# Reading an Interface: A Nanobody Against a TrkA-C Domain

Target, the TrkA-C domain-containing protein from Prevotellaceae: MSSSWFIVLGEMSVLFICLYWYLQHNHERKFAVVIEHDSIEGLTLGKVEELISRRFVVREIRLADSSNCIVHPDDDTVLHHGDHLLIQARPHEIEPIIAFLGQRENTTK

Starting binder, a nanobody of 120 residues: QVQLVETGGGLVQAGGSLRLSCAASGNTFGIIITGWFRQAPGKQRELVAAIYRGGETGYADSVKGRFTISRDNTKGSVYLQMNSLKPEDTAVYYCAAFKRESYYDATRYWGRGTQVTVSS

Predicted complex (target, then binder):
Amino acid sequence: MSSSWFIVLGEMSVLFICLYWYLQHNHERKFAVVIEHDSIEGLTLGKVEELISRRFVVREIRLADSSNCIVHPDDDTVLHHGDHLLIQARPHEIEPIIAFLGQRENTTK
Amino acid sequence: QVQLVETGGGLVQAGGSLRLSCAASGNTFGIIITGWFRQAPGKQRELVAAIYRGGETGYADSVKGRFTISRDNTKGSVYLQMNSLKPEDTAVYYCAAFKRESYYDATRYWGRGTQVTVSS
């Protein structure tokens, strides 16, 4: 991946076509979201997906109350205030999730 | 059980503003979140803004800074102020209320929807 960005200009037309297709098919991003609303406390991942009518992939949850994390949590996993969710999705697929759950982590300024 | 009625939709020029209203009636005790969803033709319905019982708000990134959700606690109405509207905002806007059923569960109620059309 990263090495393709340094390819010499002589192959620009092929690289442009490949880059265009790569960007169209691989625009998934990893986002960290903090559960910041007490009203969400106790809901499961599956319930949240149902309530916002949107599927999403959570790669891990860093628990607020312990140093532990849950890798590849299932839909029965209960969400708690302060949990940090690492989500993999396209930006437009995560917009409802951010609107419902809380703030994207590492939003500095 | 809970009935939601949206008003305030219509046709507006790009860059313009609209204010949507959502009136809730029936058994509204236990509503923990009220929000606005939108659905453009051929697309899935998506949450764009939510307001929580405690007054906190959340917005989809595509509308942050342009849309403001608010609640009149006296009337129990929820509003969506939409500014700097773009043609991409064209959709049917639905009010939704989320009522807590148990510690682990909530039920979603929908309004009938109101059309918003933004022309260029």

Residues are numbered sequentially along each chain as shown, not by an antibody scheme. TrkA-C domains are best known from proteins that regulate potassium transport.

The site on the target combined three kinds of surface. An oily patch was formed by L51, P96, A99 and F100, with L43 nearby. Charged residues surrounded it, including E41, K47 and E95. There was also exposed backbone, at S39, E41, E50 and L51, which a binder's side chains could reach with hydrogen bonds. The nanobody met this surface mostly through CDR3, helped by CDR1, CDR2 and a few framework residues.

Both the structures and the binding outcomes described here were computed by a structure prediction model; none was measured in a laboratory. Each design was made from the baseline, meaning the best design so far, and replaced it only if it was predicted to bind better.

## F98T

The first substitution was in CDR3. Binder F98 packed against L51 and F100 of the target, in the oily patch. T98 put a small, partly polar side chain there.

Predicted binding to the target was examined for the F98T variant, and the result was a large loss relative to the baseline. The model could not place the new interface with confidence. Threonine probably offered too little greasy surface to replace the phenylalanine ring.

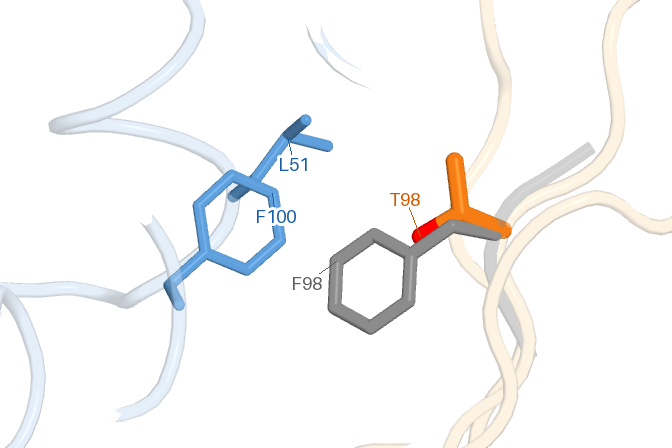
Close-up of F98T laid onto the earlier design's pose, with the old side chain gray, the new one orange, and target residues L51 and F100 blue. Here and below, any dashes link polar atoms that lie close in one sampled model; the description keeps to bonds found in a majority of the models.

## R108I

R108, also in CDR3, used its side chain to hydrogen-bond to the backbone of target E50 and L51 and to S53, and it packed on L51. I108 was similar in greasiness to L51 but carried no charge.

The R108I variant was a drop: it was predicted to bind the target worse. No trustworthy arrangement came back for I108. An isoleucine side chain cannot hydrogen-bond, so the loss of those bonds was the likely cause.

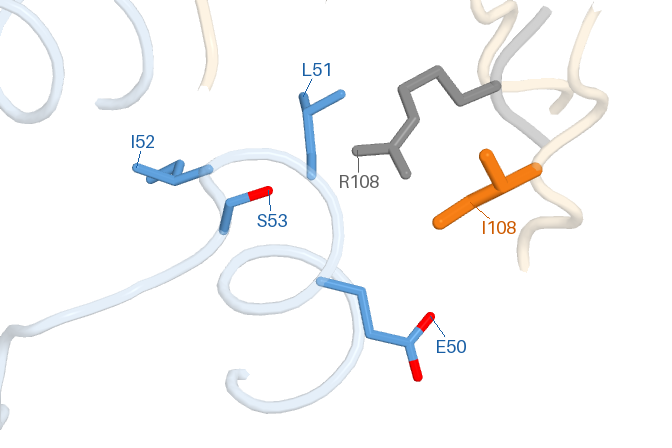
Close-up of R108I with target residues E50, L51, I52 and S53.

## R100H

Binder R100 reached from CDR3 to the backbone of target S39 and E41 with side-chain hydrogen bonds, and it packed on L43. The substitution replaced it with histidine.

R100H was predicted to leave a much weaker binder. The position of H100 was too uncertain to read contacts from. Histidine is shorter than arginine and less reliably charged, so it may not have been able to make the same bonds.

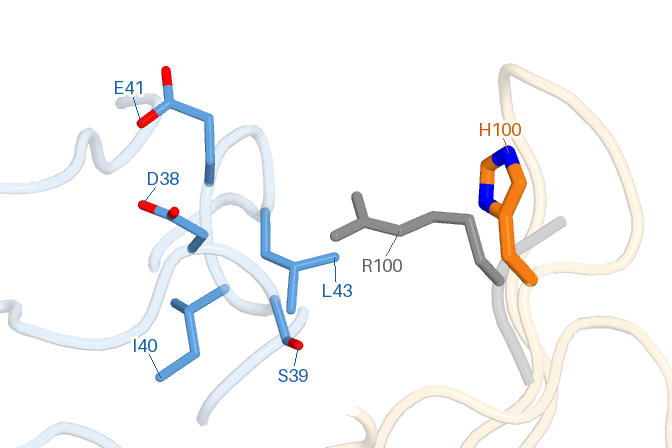
Close-up of R100H laid onto the earlier design's pose, with target residues D38, S39, I40, E41 and L43.

## Y104W

Y104 sat in CDR3 and packed on target V78. W104 kept an aromatic side chain but made it larger.

Following Y104W, predicted binding to the target was reduced. The model did not settle on a reliable pose. The extra bulk of tryptophan may have fitted poorly here, though no contacts were available to confirm it.

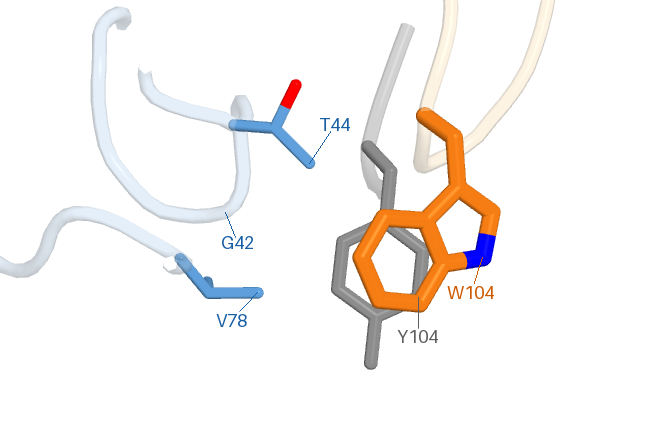
Close-up of Y104W with target residues G42, T44 and V78.

## A50G

A50, in CDR2, made only slight contact with target A99. The substitution removed its single methyl group.

Predicted binding was examined for the A50G variant, and the result was a loss relative to the baseline. The interface was not confidently modelled. So slight a contact does not explain the result; glycine's added backbone flexibility is one possibility.

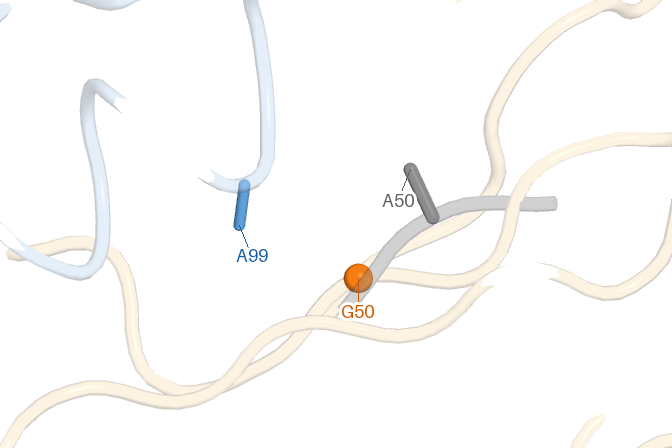
Close-up of A50G with target residue A99.

## Y59E

Y59, another CDR2 residue, also touched target A99 only lightly. E59 exchanged an aromatic ring for a negative charge.

For the Y59E variant there was no gain and no loss: it was predicted to bind about as well as the baseline, which stayed in place. E59 kept the same light touch on A99. The position was probably too peripheral for its chemistry to matter much.

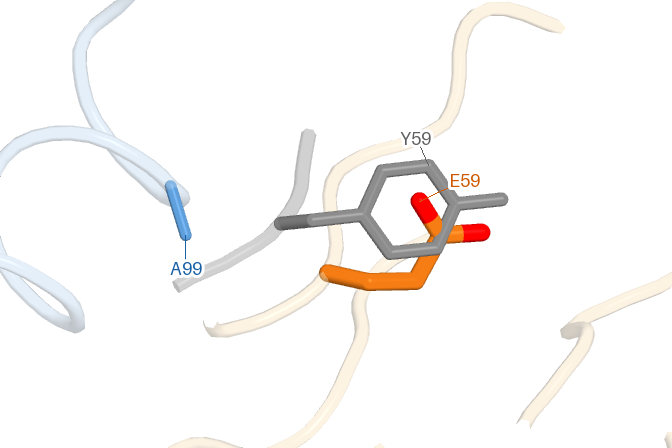
Close-up of Y59E with target residue A99.

## Y52I + F98N

This design carried two substitutions. Y52, in CDR2, packed on target H37 and I40, and its side chain hydrogen-bonded to the backbone of A99 and F100. F98 packed on L51 and F100. I52 and N98 took their places.

Together, Y52I + F98N were predicted to leave a much weaker binder. Neither new residue could be placed confidently. Both aromatic rings were gone, which probably stripped packing from the oily patch, but the pair does not show how much each change cost.

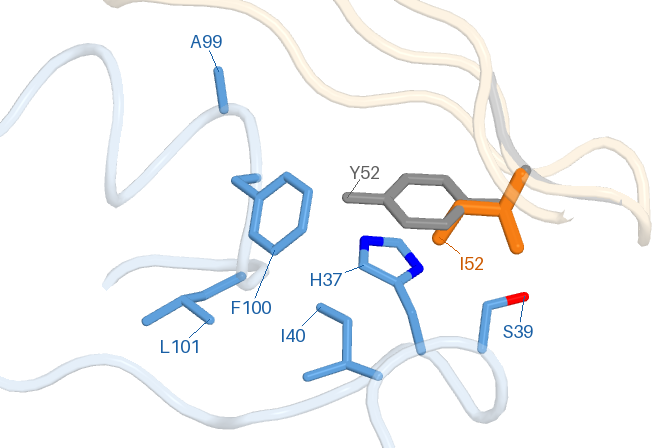
Close-up of Y52I laid onto the earlier design's pose, with target residues H37, S39, I40, A99, F100 and L101.

## D105V

D105, in CDR3, formed a salt bridge with target K47. V105 was uncharged.

Following D105V, predicted binding to the target was greatly reduced, and the model had no dependable pose to offer. Valine cannot pair with a lysine's positive charge, so the lost salt bridge was the likely reason.

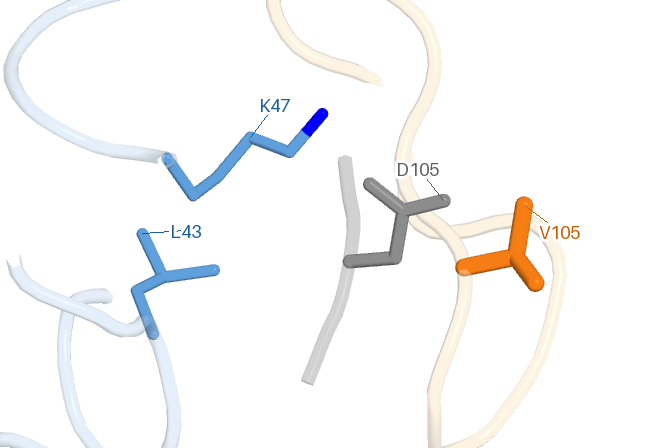
Close-up of D105V laid onto the earlier design's pose, with target residues L43 and K47.

## F98Y + R100K

Here two CDR3 residues changed to close relatives. F98, packed on target L51 and F100, became tyrosine. R100, bonded to the backbone of S39 and E41 and packed on L43, became lysine.

Predicted binding was examined for the F98Y + R100K variant, and the result was a loss relative to the baseline. The new contacts could not be resolved. Tyrosine brought a polar hydroxyl to an oily spot and lysine offered fewer hydrogen bonds than arginine; either or both may have contributed.

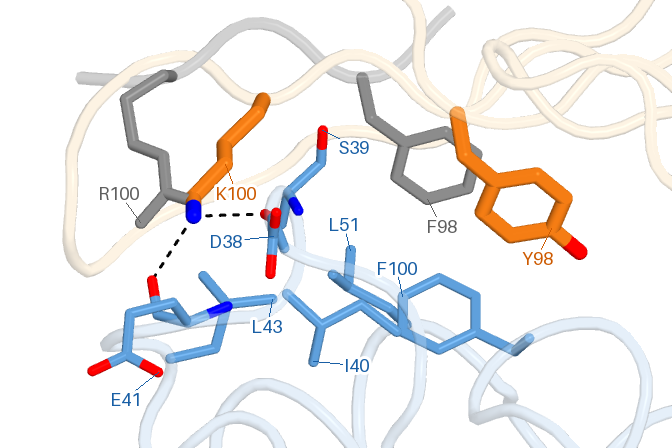
Close-up of F98Y and R100K with target residues D38, S39, I40, E41, L43, L51 and F100.

## Y52Q

Y52 was changed alone this time. It still packed on target H37 and I40 and bonded to the backbone of A99 and F100. Q52 could hydrogen-bond but had no ring.

The Y52Q variant was a drop, predicted to bind the target worse. Its pose was not well determined. The missing aromatic surface was a plausible cause.

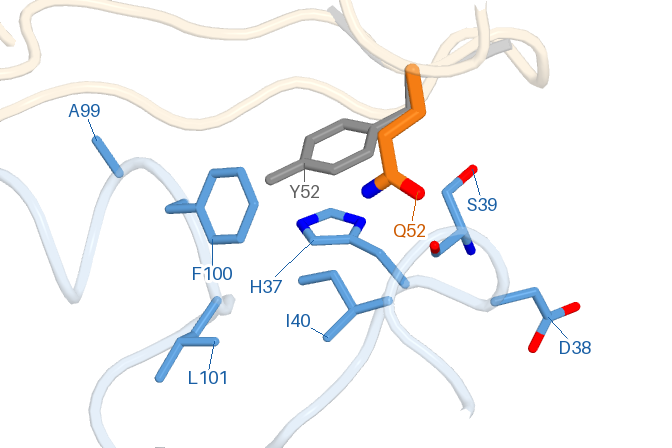
Close-up of Y52Q laid onto the earlier design's pose, with target residues H37, D38, S39, I40, A99, F100 and L101.

## I32E + Y104H

Two substitutions came together. I32, in CDR1, packed on target S39, and Y104, in CDR3, packed on V78. E32 brought a negative charge, and H104 a smaller, more polar ring.

I32E + Y104H were predicted to leave a much stronger binder, and this design became the baseline. H104 still packed on V78, and its side chain gained a hydrogen bond to the backbone of G42. E32 only grazed S39. Elsewhere, Y52 now packed on S39, while E56 lost its packing on H37. The new bond at H104 may have helped, but the two substitutions were never separated.

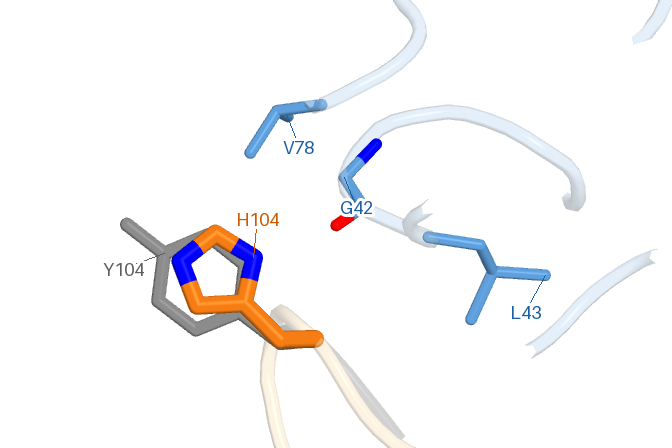
Close-up of Y104H with target residues G42, L43 and V78.

## Y103P + H104S

Y103, in CDR3, hydrogen-bonded to target E41 and packed on E41 and G42. Its neighbor H104 bonded to the backbone of G42 and packed on V78. P103 and S104 replaced them.

Following Y103P + H104S, predicted binding to the target was reduced. P103 had only weak contact with E41, G42 and L43, and S104 with G42 and L43. Both hydrogen bonds were gone, and the smaller side chains probably covered less of the target. The share owed to each is unknown.

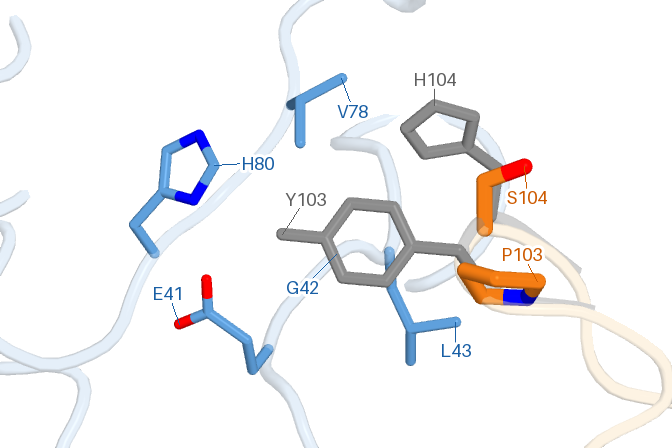
Close-up of Y103P and H104S with target residues E41, G42, L43, V78 and H80.

## R100H + D105G

This design combined R100H with a second CDR3 substitution. R100 held the backbone of target S39 and E41 and packed on L43; D105 held K47 through a salt bridge. G105 had no side chain to do so.

Predicted binding was examined for the R100H + D105G variant, and the result was a large loss relative to the baseline. The model gave no clear view of either new residue. Losing two polar anchors at once would fit the outcome.

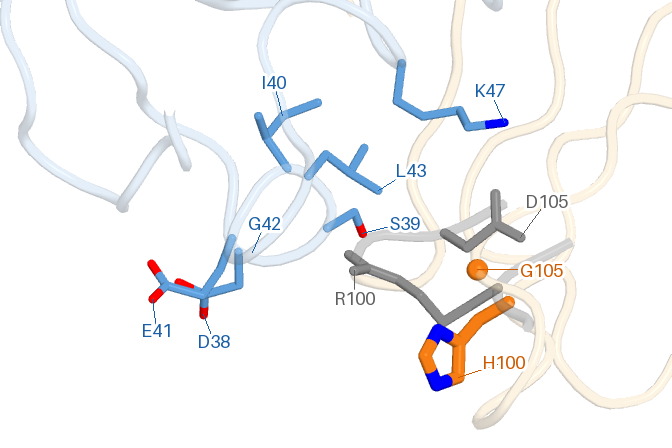
Close-up of R100H and D105G laid onto the earlier design's pose, with target residues D38, S39, I40, E41, G42, L43 and K47.

## A106M

A106, in CDR3, used its backbone to hydrogen-bond to target K47, while its small side chain added little. M106 was longer, flexible and greasy.

The A106M variant was a keeper: it was predicted to bind the target better, and it became the baseline. M106 packed on S39, L43 and L51, although the backbone bond to K47 was lost. E32 now hydrogen-bonded to S39, while R100 no longer packed on L43. Contacts to E95 also rearranged, with D61 gaining a backbone hydrogen bond as S62 lost one. The added greasy contact with the two leucines was the likeliest benefit.

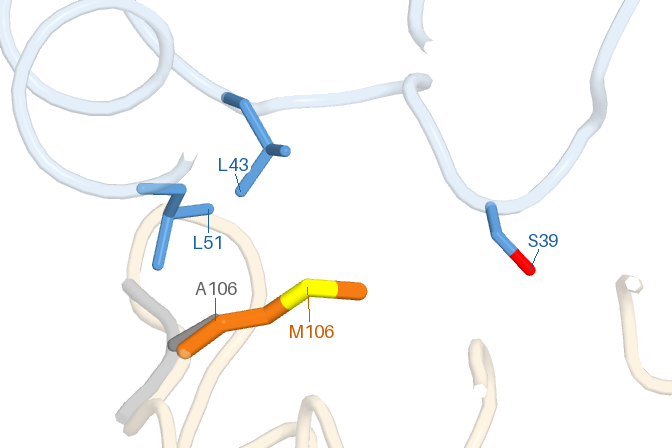
Close-up of A106M with target residues S39, L43 and L51.

## Y52F

By now Y52 packed on target H37 and S39, and its side chain bonded to the backbone of F100. F52 kept the ring but dropped the hydroxyl.

Y52F was predicted to leave a stronger binder, and the design became the baseline. F52 packed on H37 and F100. The hydrogen bond was lost, so the gain probably came from a greasier ring beside F100.

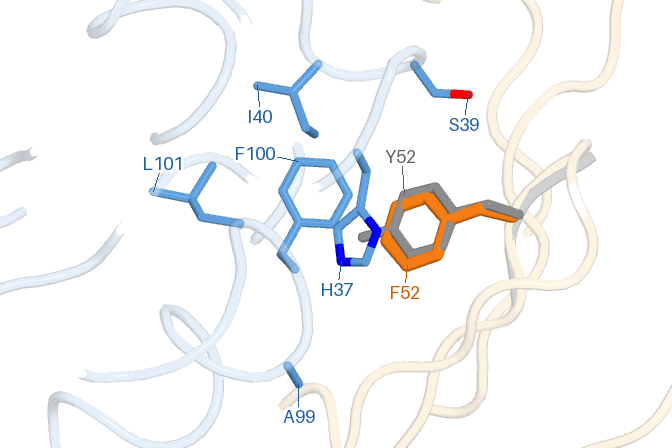
Close-up of Y52F with target residues H37, S39, I40, A99, F100 and L101.

## F98I

F98 still packed on target L51 and F100. I98 stayed greasy but was not aromatic.

Following F98I, predicted binding to the target was greatly reduced. I98 kept its packing on L51 but lost F100, and the whole pose shifted. Binder F37 came away from I52, and L47 from P96 and A99. Greasiness alone was apparently not enough; the broad ring seems to have mattered.

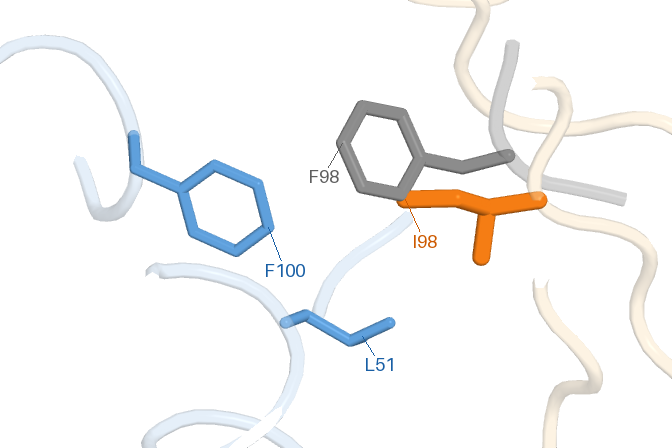
Close-up of F98I with target residues L51 and F100.

## R100H on the current baseline

The same substitution was made in the newer background, where R100 still bonded to the backbone of target S39 and E41 but no longer packed on L43.

The R100H variant was again a drop, predicted to bind the target far worse. H100 had no reliable placement. With the L43 packing already absent, the loss of the hydrogen bonds became the more likely explanation.

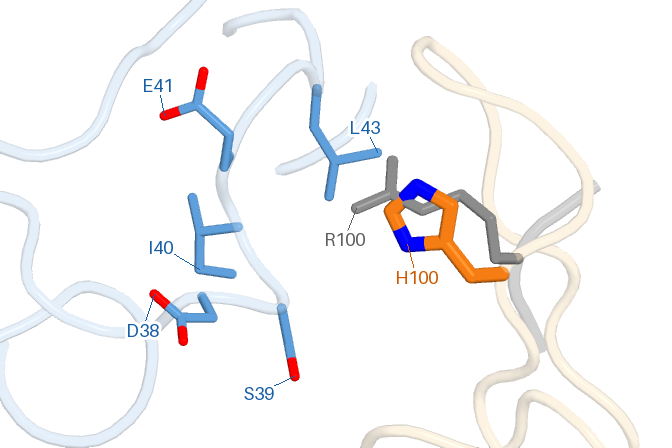
Close-up of R100H with target residues D38, S39, I40, E41 and L43.

## R53S

R53, in CDR2, made only marginal contact with target S39. S53 was shorter and uncharged.

Predicted binding was examined for the R53S variant, and the result was parity with the baseline, which was kept. S53 made the same marginal contact, so the arginine's length and charge were probably doing little.

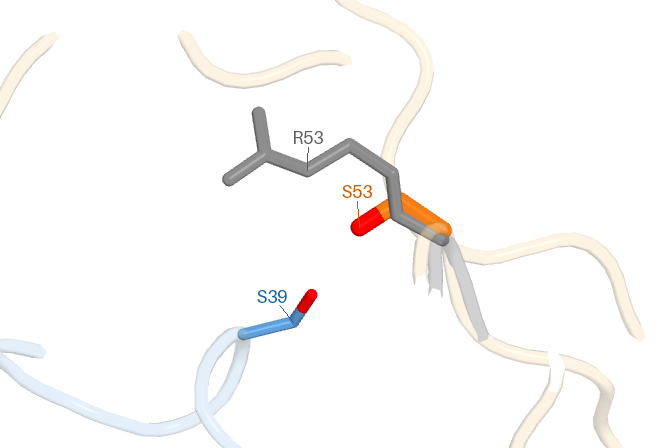
Close-up of R53S with target residue S39.

## The final design

The best design overall was the baseline that came out of Y52F. It carried I32E, Y52F, Y104H and A106M, and was predicted to bind far better than the starting nanobody.

Final binder: QVQLVETGGGLVQAGGSLRLSCAASGNTFGIEITGWFRQAPGKQRELVAAIFRGGETGYADSVKGRFTISRDNTKGSVYLQMNSLKPEDTAVYYCAAFKRESYHDMTRYWGRGTQVTVSS

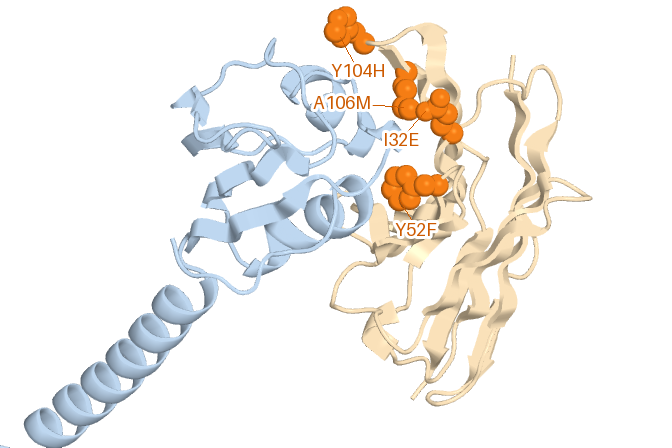
The whole final complex, target pale blue and binder pale orange, with the side chains that differ from the start as orange spheres.

## What this target wants from a binder

The predictions favor a large aromatic side chain against the oily patch. At binder position 98, phenylalanine facing target L51 and F100 was the best choice tried. Threonine and isoleucine each cost a great deal alone, while asparagine and tyrosine were tried only alongside other changes. Position 52 also favored a ring near H37 and F100: phenylalanine beat tyrosine, and glutamine was worse.

Around that patch, the predictions favor specific polar anchors. Position 100 wants arginine, bonded to the backbone of S39 and E41; histidine failed in both backgrounds, and lysine was tested only in a pair. Position 105 wants a negative charge facing K47. Position 108 wants arginine for E50, L51 and S53, judging from a single substitution.

Two CDR3 positions had room for improvement. Methionine at 106 covered L43 and L51 better than alanine. Histidine at 104 suited G42 and V78, and tryptophan there looked too large, but histidine's benefit was never separated from that of glutamate at 32. Tyrosine at 103 is best kept for E41 and G42, though it too was tested only in a pair.

What to avoid, then, is trimming the aromatic residues or neutralizing the charged anchors. Positions 53 and 59 tolerated the changes tried, so they are reasonable places to vary for other purposes. Position 50 is a caution: its contact was slight, yet glycine was still predicted to weaken binding.